The target was a type II toxin-antitoxin system RelE/ParE family toxin from Chitinophagaceae.

Target sequence: MAHTIVITPFAHNDEYEAYTWYEEQRIGLGEELLKELETAYQKISNNPEHYSFIDERKELRDFLIHRFPYLVVYRINGNTVEIIAVHHGKKHPSKKHGDKK

Starting nanobody, numbered sequentially like the target: QVQLQESGGGSVQAGGSLRLSCVASGSPFRFYRIDWYRQAPGKQRELVAGIRGSGSTKYGDFVKGRFTISRDNAKNTVYLQMDSLKPEDTAVYYCAAGPPLSPAGQYDYWGHGTQVTVSS

Backbone model:
């Protein structure tokens, strides 16, 4: 069954920044980004354990969305999928995730 | 920040029509999903209709065919056209804005509400 999606404040800000950037490039392009994100969230909601972990603690997963170079970072908490971040792919969250390290 | 202001409420006889407006100010209006909720005395809030920046819509089960949600992104406004009104539609109607892709029930901003009263 589908999991409930919860968007964290940090991920919400990521969506806003990505949307705004693409709207500045072409009116309507941010809407296309949101549509691809919606498709990604639906796929994650329906089968959240299908996609690979991105961390050593086995807590976070990512999903590359269609057309746009963005990764959805999420975790599963019971019947809820928490969307943690929506990153541009060039800022890959892998081993370089904590620049503070 | 987004601020939301509802208008267009009032009293009508059963069978009548009203058009509610929700005007947003602040952050890019087109980004947010805007939903209408209603709350009658002694009842919980219930989803009436929602619309995304793309124009995609959804409706609560009880609305089917009677209400139409639309948005005018140039005016930062979402409309709820309510036709064939019944006394049970009497409620305070609220608009709410939330993350564009969240399920209903996750909202960052709420308006103050506008009263709709339908008399028999």
């Amino acid at each position: 069954m589908a999991h409930t999606i919860v968007i964290t404040p940090f991920a919400h800000n990521d969506e806003y920044e990505a949307y705004t950037w693409y709207e500045e490039q072409r009116i309507g392009l941010g809407e296309e980004l949101l549509k691809e994100l919606e498709t990604a969230y639906q796929k994650i909601s329906n089968n959240p354990e299908h996609y690979s972990f991105i961390d050593e603690r086995k807590e976070l997963r990512d999903f590359l969305i269609h057309r746009f170079p963005y990764l959805v970072v999420y975790r599963i908490n019971g019947n809820t999928v928490e969307i943690i971040a929506v990153h541009h792919g060039k800022k890959h969250p892998s081993k370089k995730h904590g620049d503070k390290k | 920040q987004v601020q939301l202001q509802e208008s267009g409420g009032g009293s009508v006889q059963a069978g009548g029509s009203l058009r509610l407006s929700c005007v947003a100010s602040g952050s890019p209006f087109r980004f947010y999903r805007i939903d209408w909720y209603r709350q009658a005395p002694g009842k919980q809030r219930e989803l009436v209709a929602g619309i995304r920046g793309s124009g995609s819509t959804k409706y609560g089960d009880f609305v089917k065919g009677r209400f139409t949600i639309s948005r005018d992104n140039a005016k930062n406004t979402v409309y709820l056209q309510m036709d064939s009104l019944k006394p049970e539609d009497t409620a305070v109607y609220y608009c709410a804005a939330g993350p564009p892709l969240s399920p209903a029930g996750q909202y960052d901003y709420w308006g103050h509400g506008t009263q709709v009263t339908v008399s028999s």

All structures and outcomes here were computed, with nothing measured in a laboratory.

The F31L variant's predicted affinity was far lower than the starting design's. In the binder's CDR1, Phe31 had nestled against the target's helical His12, Glu15, Tyr16, Tyr19 and Leu34. Leucine gave no reliable pose, suggesting that this patch needed a broad aromatic ring.

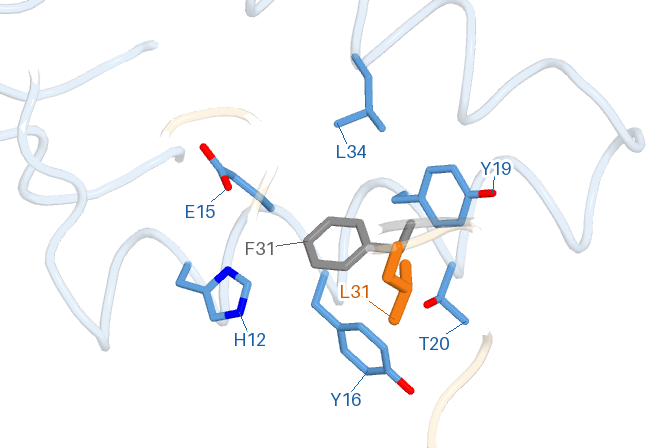
F31L overlaid on the earlier pose near His12, Tyr16, Tyr19 and Leu34, with the old side chain gray, the new one orange and target residues blue. Each close-up shows one of several predicted models, with close polar atoms joined by dashes; some don't hold up in repeat predictions, and the text doesn't count them.

For predicted binding, F31I/P99R was very harmful. It removed the same ring and put a long, charged side chain where CDR3's Pro99 had rested on the target's His12. The complex could not be modelled with confidence, and the two mutations' effects could not be separated.

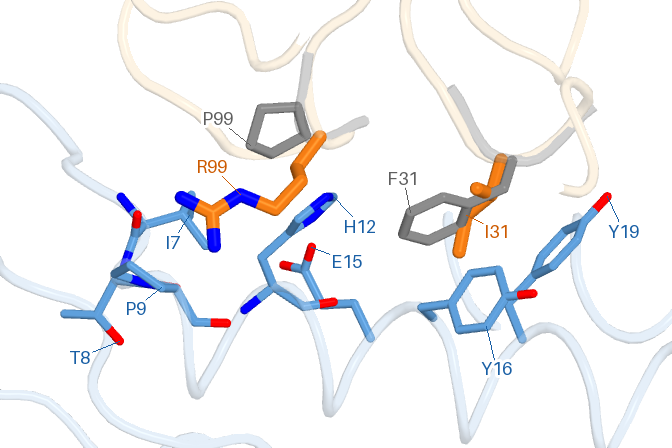
F31I/P99R overlaid on the earlier pose near the target's Ile7, His12, Tyr16 and Tyr19.

P100N seemed to hurt binding in the prediction. Pro100 of CDR3 had lain against the target's Leu34, and the variant's placement was uncertain. Polar, flexible asparagine may have sacrificed both a hydrophobic contact and loop rigidity.

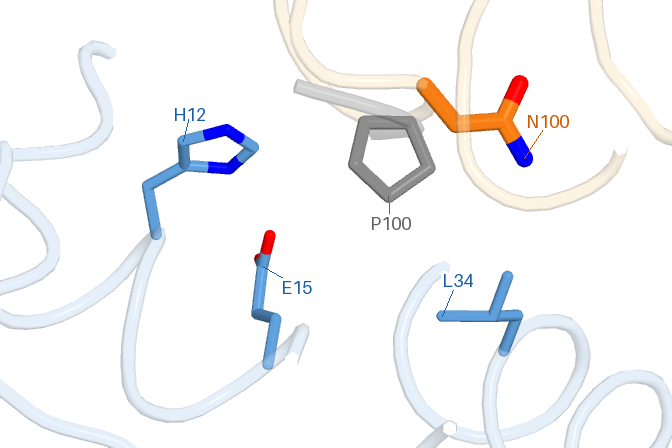
P100N beside the target's His12, Glu15 and Leu34.

The computed consequence of L101W/D108Q for complex formation was a loss. In CDR3, Leu101 had fitted against the target's helical Leu37, Glu38 and Tyr41, while Asp108 only grazed His12. Tryptophan may have been too bulky, but no dependable pose emerged and neither mutation was tested alone.

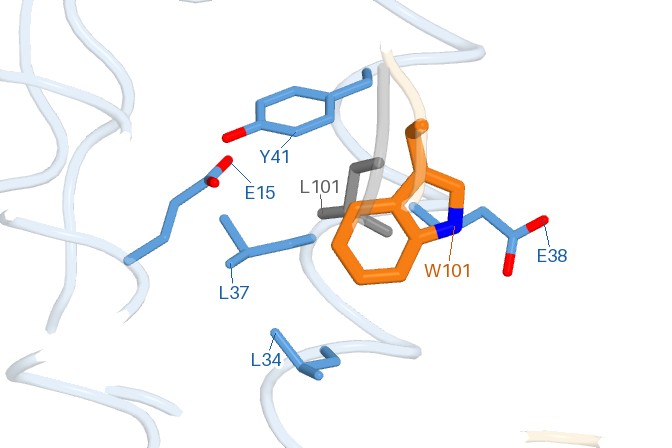
L101W beside the target's Leu37, Glu38 and Tyr41.

Swapping in P100Y/L101M/P103L left a weaker predicted binder. These CDR3 positions had touched the target's Leu34, the patch around Tyr41, and Ile5, respectively. Removing two prolines may have loosened the loop, though the unresolved binding mode left that speculative.

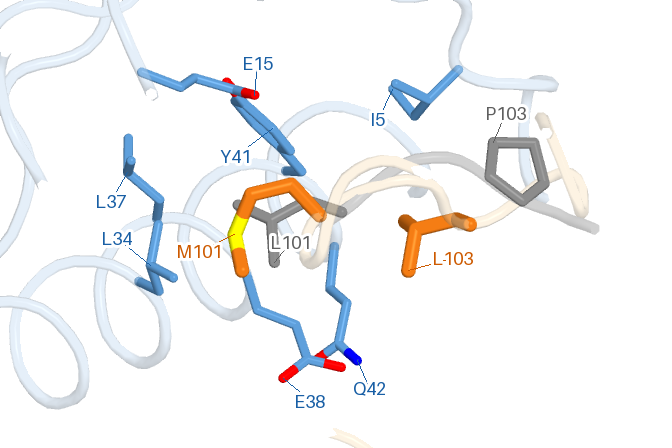
L101M and P103L near the target's Ile5, Leu37, Glu38 and Tyr41.

P28N strengthened modelled binding and became the running best. Pro28 of CDR1 had leaned on the target's Tyr16. Asparagine kept that contact and also touched and hydrogen-bonded to Thr20, while the binder's Ser27 gained a hydrogen bond to Tyr16. These polar contacts apparently outweighed the loss of CDR3's Pro103 contact with the target's Ile5 and Gln106 bond to its Ile7 backbone.

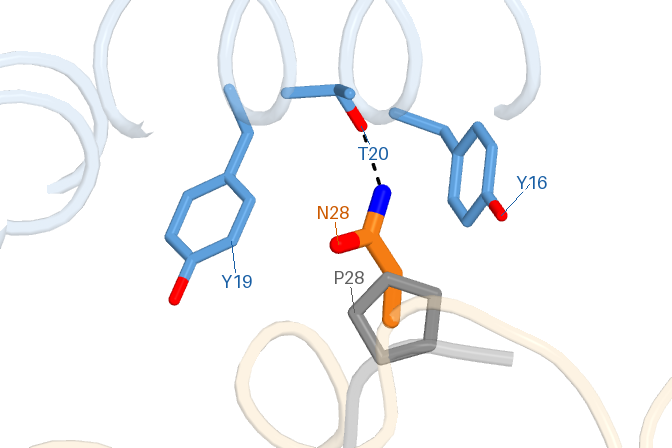
P28N beside the target's Tyr16, Tyr19 and Thr20.

The F31I variant's computed affinity fell far below that of the running best. The binder's Phe31 had covered the target's Glu15, Tyr16, Tyr19 and Leu34, and isoleucine yielded no trustworthy pose. As with leucine, hydrophobicity alone seemed unable to replace the flat ring.

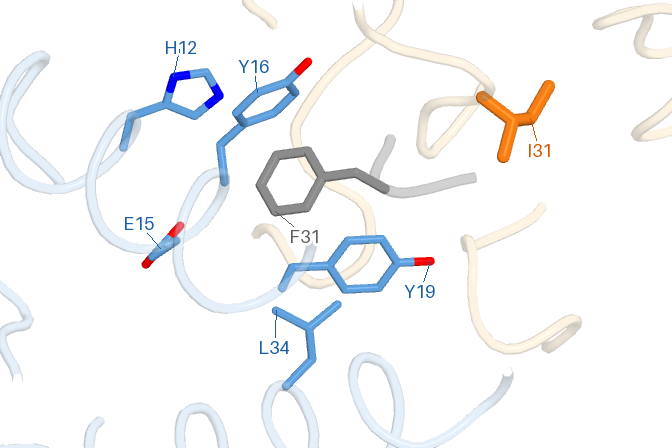
F31I overlaid on the earlier pose near the target's Glu15, Tyr16, Tyr19 and Leu34.

R30G/P103T was beneficial for predicted binding and was carried forward. CDR1's Arg30, originally salt-bridged to the target's Glu23, by now only skimmed the surface, so glycine gave up little. In CDR3, Pro103 had hardly reached the target's strand residue Ile5, whereas Thr103 bonded to its backbone through both main chain and side chain. Proline lacks the amide hydrogen and hydroxyl that allow this.

The binder's Ser102 also bonded to that backbone, and its Pro99 and Gln106 gained contacts with the target's Ile7 and Val6, respectively. Strand pairing plausibly explained the gain, although neither mutation was isolated.

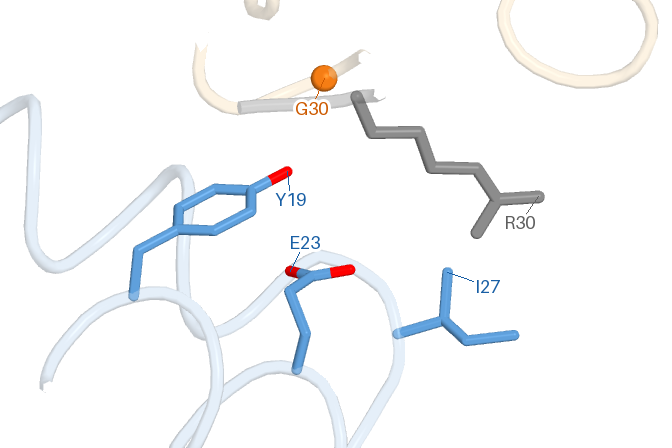
R30G near the target's Tyr19, Glu23 and Ile27.

S54T/P99Y/D108L appeared to help modelled binding and became the running best. CDR2's Ser54 had just brushed the target's Glu31, whereas threonine, with its extra methyl, rested on Lys35. In CDR3, Tyr99 kept proline's contacts with the target's Ile7 and His12, and Leu108 replaced aspartate's hydrogen bond to His12 with packing. Together they may have buried more nonpolar surface.

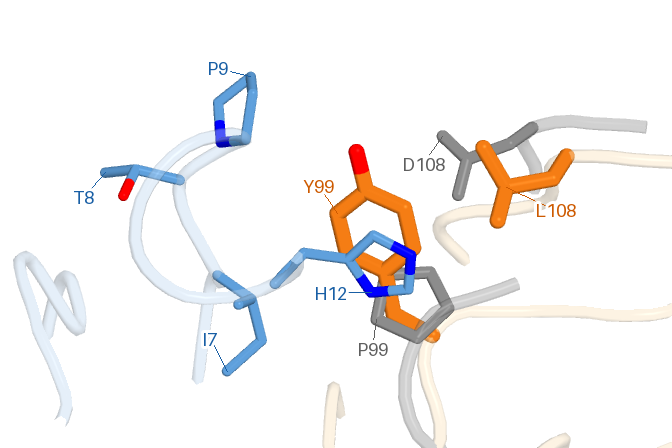
P99Y and D108L near the target's Ile7, Pro9 and His12.

Y99L made essentially no difference to predicted complex formation and was not kept. Leucine touched the target's Ile7 and His12 as tyrosine had, so a ring seemed optional here. New CDR1 contacts, from Ser27, Asn28 and Tyr32 to the target's Tyr16, Thr20 and His12 respectively, brought no net benefit.

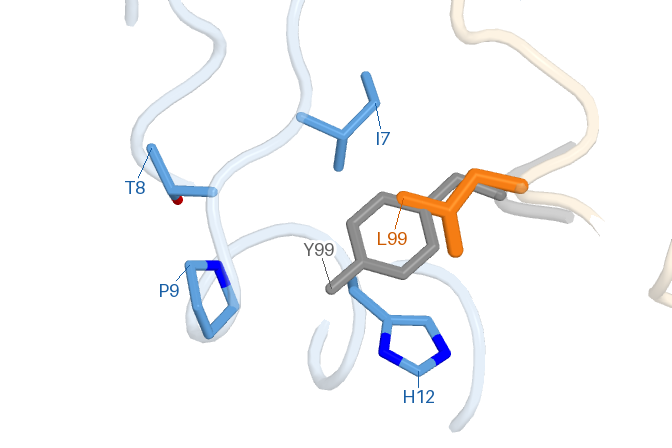
Y99L near the target's Ile7 and His12.

Introducing S102R produced a much weaker predicted binder. CDR3's Ser102 had hydrogen-bonded to the target's Ile5 backbone, but arginine found no stable partner. The binder also lost Thr103's main-chain bond to Ile5, Tyr99's contact with Ile7 and Phe31's with His12. The long side chain probably disrupted the fit along the strand.

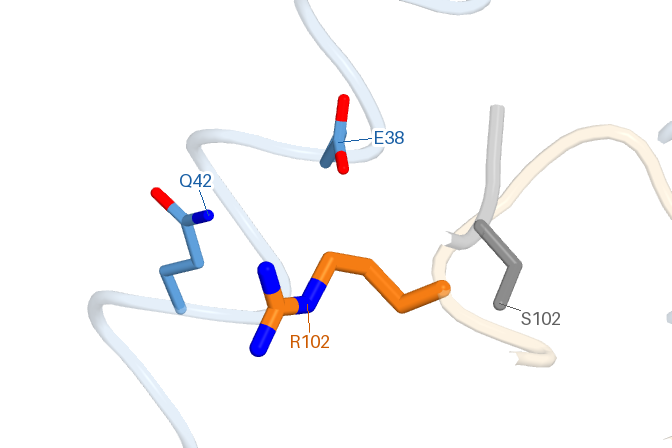
S102R near the target's Glu38 and Gln42, with the old binder overlaid on the new pose.

T54S/L108P left computed binding about as it was and was not adopted. Binder position 54 moved from the target's Lys35 to Glu31, and Pro108 lost leucine's hold on His12. Meanwhile, the binder's Tyr32 packed against and hydrogen-bonded to His12, and its Ala104 paired with the Ile5 backbone, perhaps compensating.

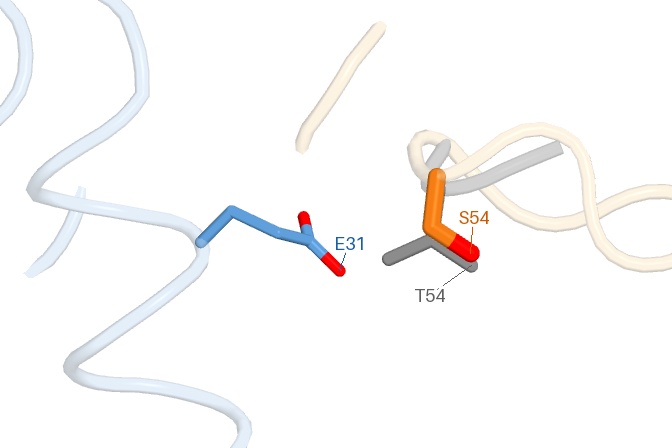
T54S near the target's Glu31, with the old binder overlaid on the new pose.

The N28L/Q106M variant's predicted affinity was far lower than that of the running best. The binder's Asn28 had hydrogen-bonded to the target's Tyr16 and Thr20 and touched Tyr19, but leucine merely rested on Tyr16. Met106 kept glutamine's contact with the target's Val6 but lost its bond to the Ile7 backbone. Removing both polar amides likely caused the drop, in unknown shares.

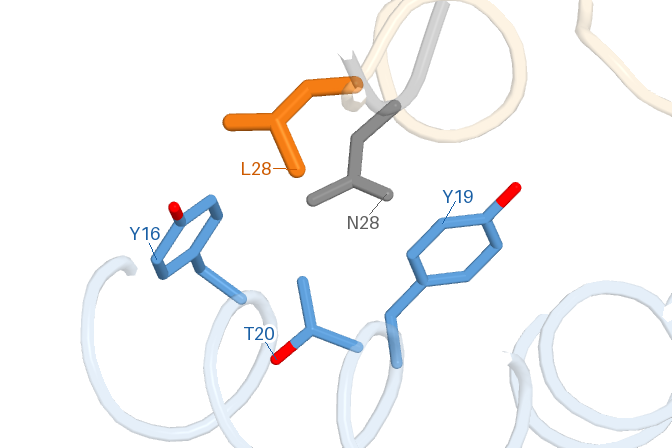
N28L beside the target's Tyr16, Tyr19 and Thr20.

For modelled binding, G30D/F31L/L101I was severely harmful, and no credible pose remained. It added charge where the binder's Gly30 had grazed the target's Tyr19 and Leu34, removed the Phe31 ring, and altered the side-chain branching against the target's Leu37, Glu38 and Tyr41. F31L had been damaging alone, so this said little about the other mutations.

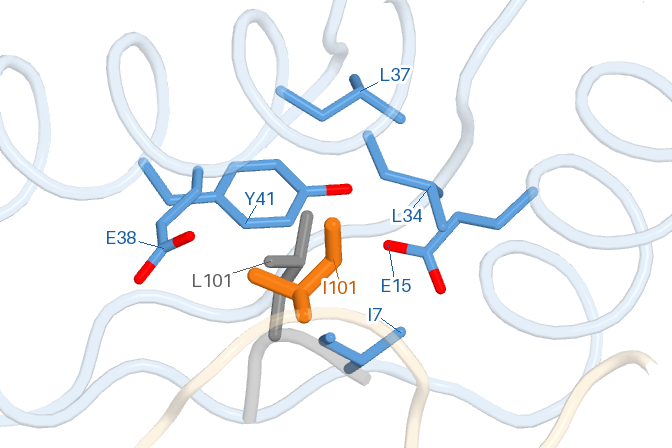
L101I beside the target's Leu37, Glu38 and Tyr41.

F31G/R52Y seemed to hurt predicted binding badly. Glycine stripped away the ring that had lain against the target's helices, and tyrosine could not reproduce the salt bridge from CDR2's Arg52 to the target's Glu38. The pose became uncertain, and the salt bridge's own worth remained unknown.

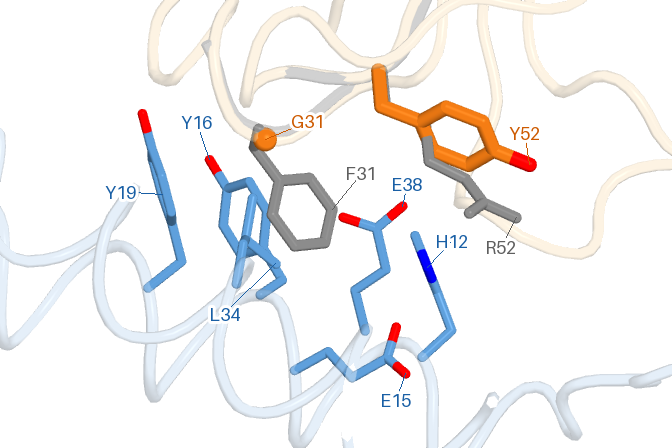
F31G/R52Y overlaid on the earlier pose near the target's Tyr16, Tyr19, Leu34 and Glu38.

S27I/Y32F brought a large loss in computed complex formation. Both CDR1 residues had only brushed the target's Tyr16. Ile27 still did, while Phe32 packed against it and the Gly30 backbone bonded to the target's Tyr19. However, the binder lost Asn28's bond to Tyr16, Phe31's contact with His12 and Tyr99's with Ile7, suggesting that the mutations had shifted their neighbours.

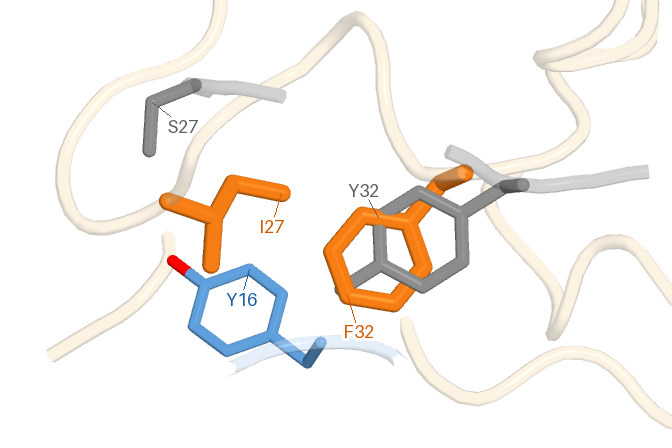
S27I/Y32F around the target's Tyr16.

Swapping in T54S alone left a weaker predicted binder. CDR2 traded threonine's packing on the target's Lys35 for a backbone hydrogen bond to Glu31. The methyl group seemed useful, and its loss may have been offset in T54S/L108P.

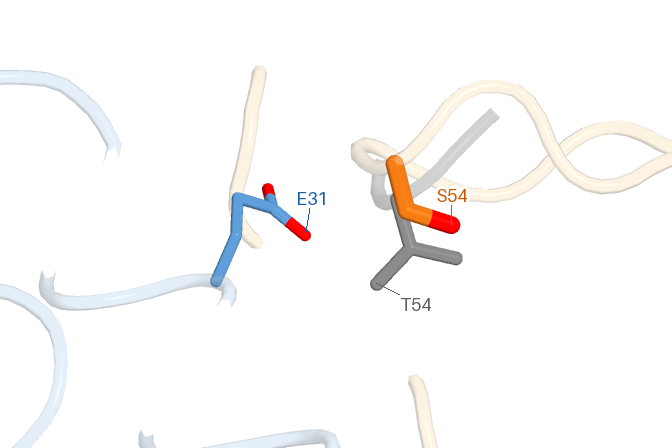
T54S beside the target's Glu31, with the old binder overlaid on the new pose.

The best design carried P28N/R30G/S54T/P99Y/P103T/D108L. It was predicted to bind far better than the start, with moderate confidence in its interface.

Final sequence: QVQLQESGGGSVQAGGSLRLSCVASGSNFGFYRIDWYRQAPGKQRELVAGIRGTGSTKYGDFVKGRFTISRDNAKNTVYLQMDSLKPEDTAVYYCAAGYPLSTAGQYLYWGHGTQVTVSS

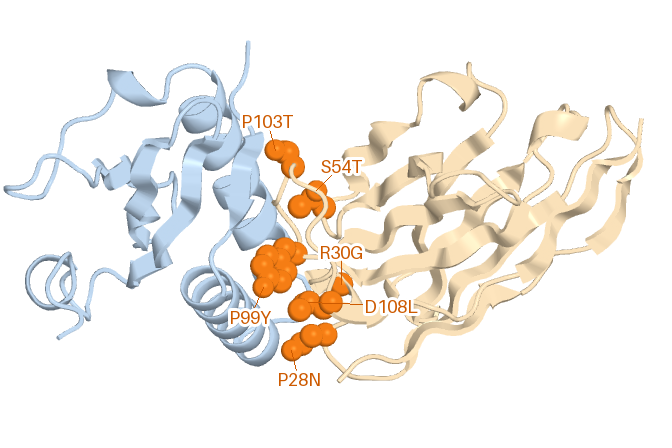
The final complex, with the target pale blue, the binder pale orange and the mutated side chains as orange spheres.

Against the target's helices, the predictions favored aromatic Phe31 on the patch around Tyr16, Tyr19 and Leu34, with polar Asn28 bonding to Tyr16 and Thr20. They also favored Pro100, and Thr54 against the target's Lys35. The binder's Leu101 on Leu37, Glu38 and Tyr41, and its Arg52 salt bridge to Glu38, looked worth keeping, though neither was changed alone.

Along the target's Ile5 to Ile7 strand, they favored side chains able to hydrogen-bond to backbone: the binder's small Ser102 and Thr103, and its Gln106. Tyrosine or leucine served at binder position 99 against the target's Ile7 and His12, while Leu108 appeared replaceable. The changes to avoid were aliphatic residues at 31, arginine at 102, and the paired removal of polar groups at 28 and 106 or at 27 and 32.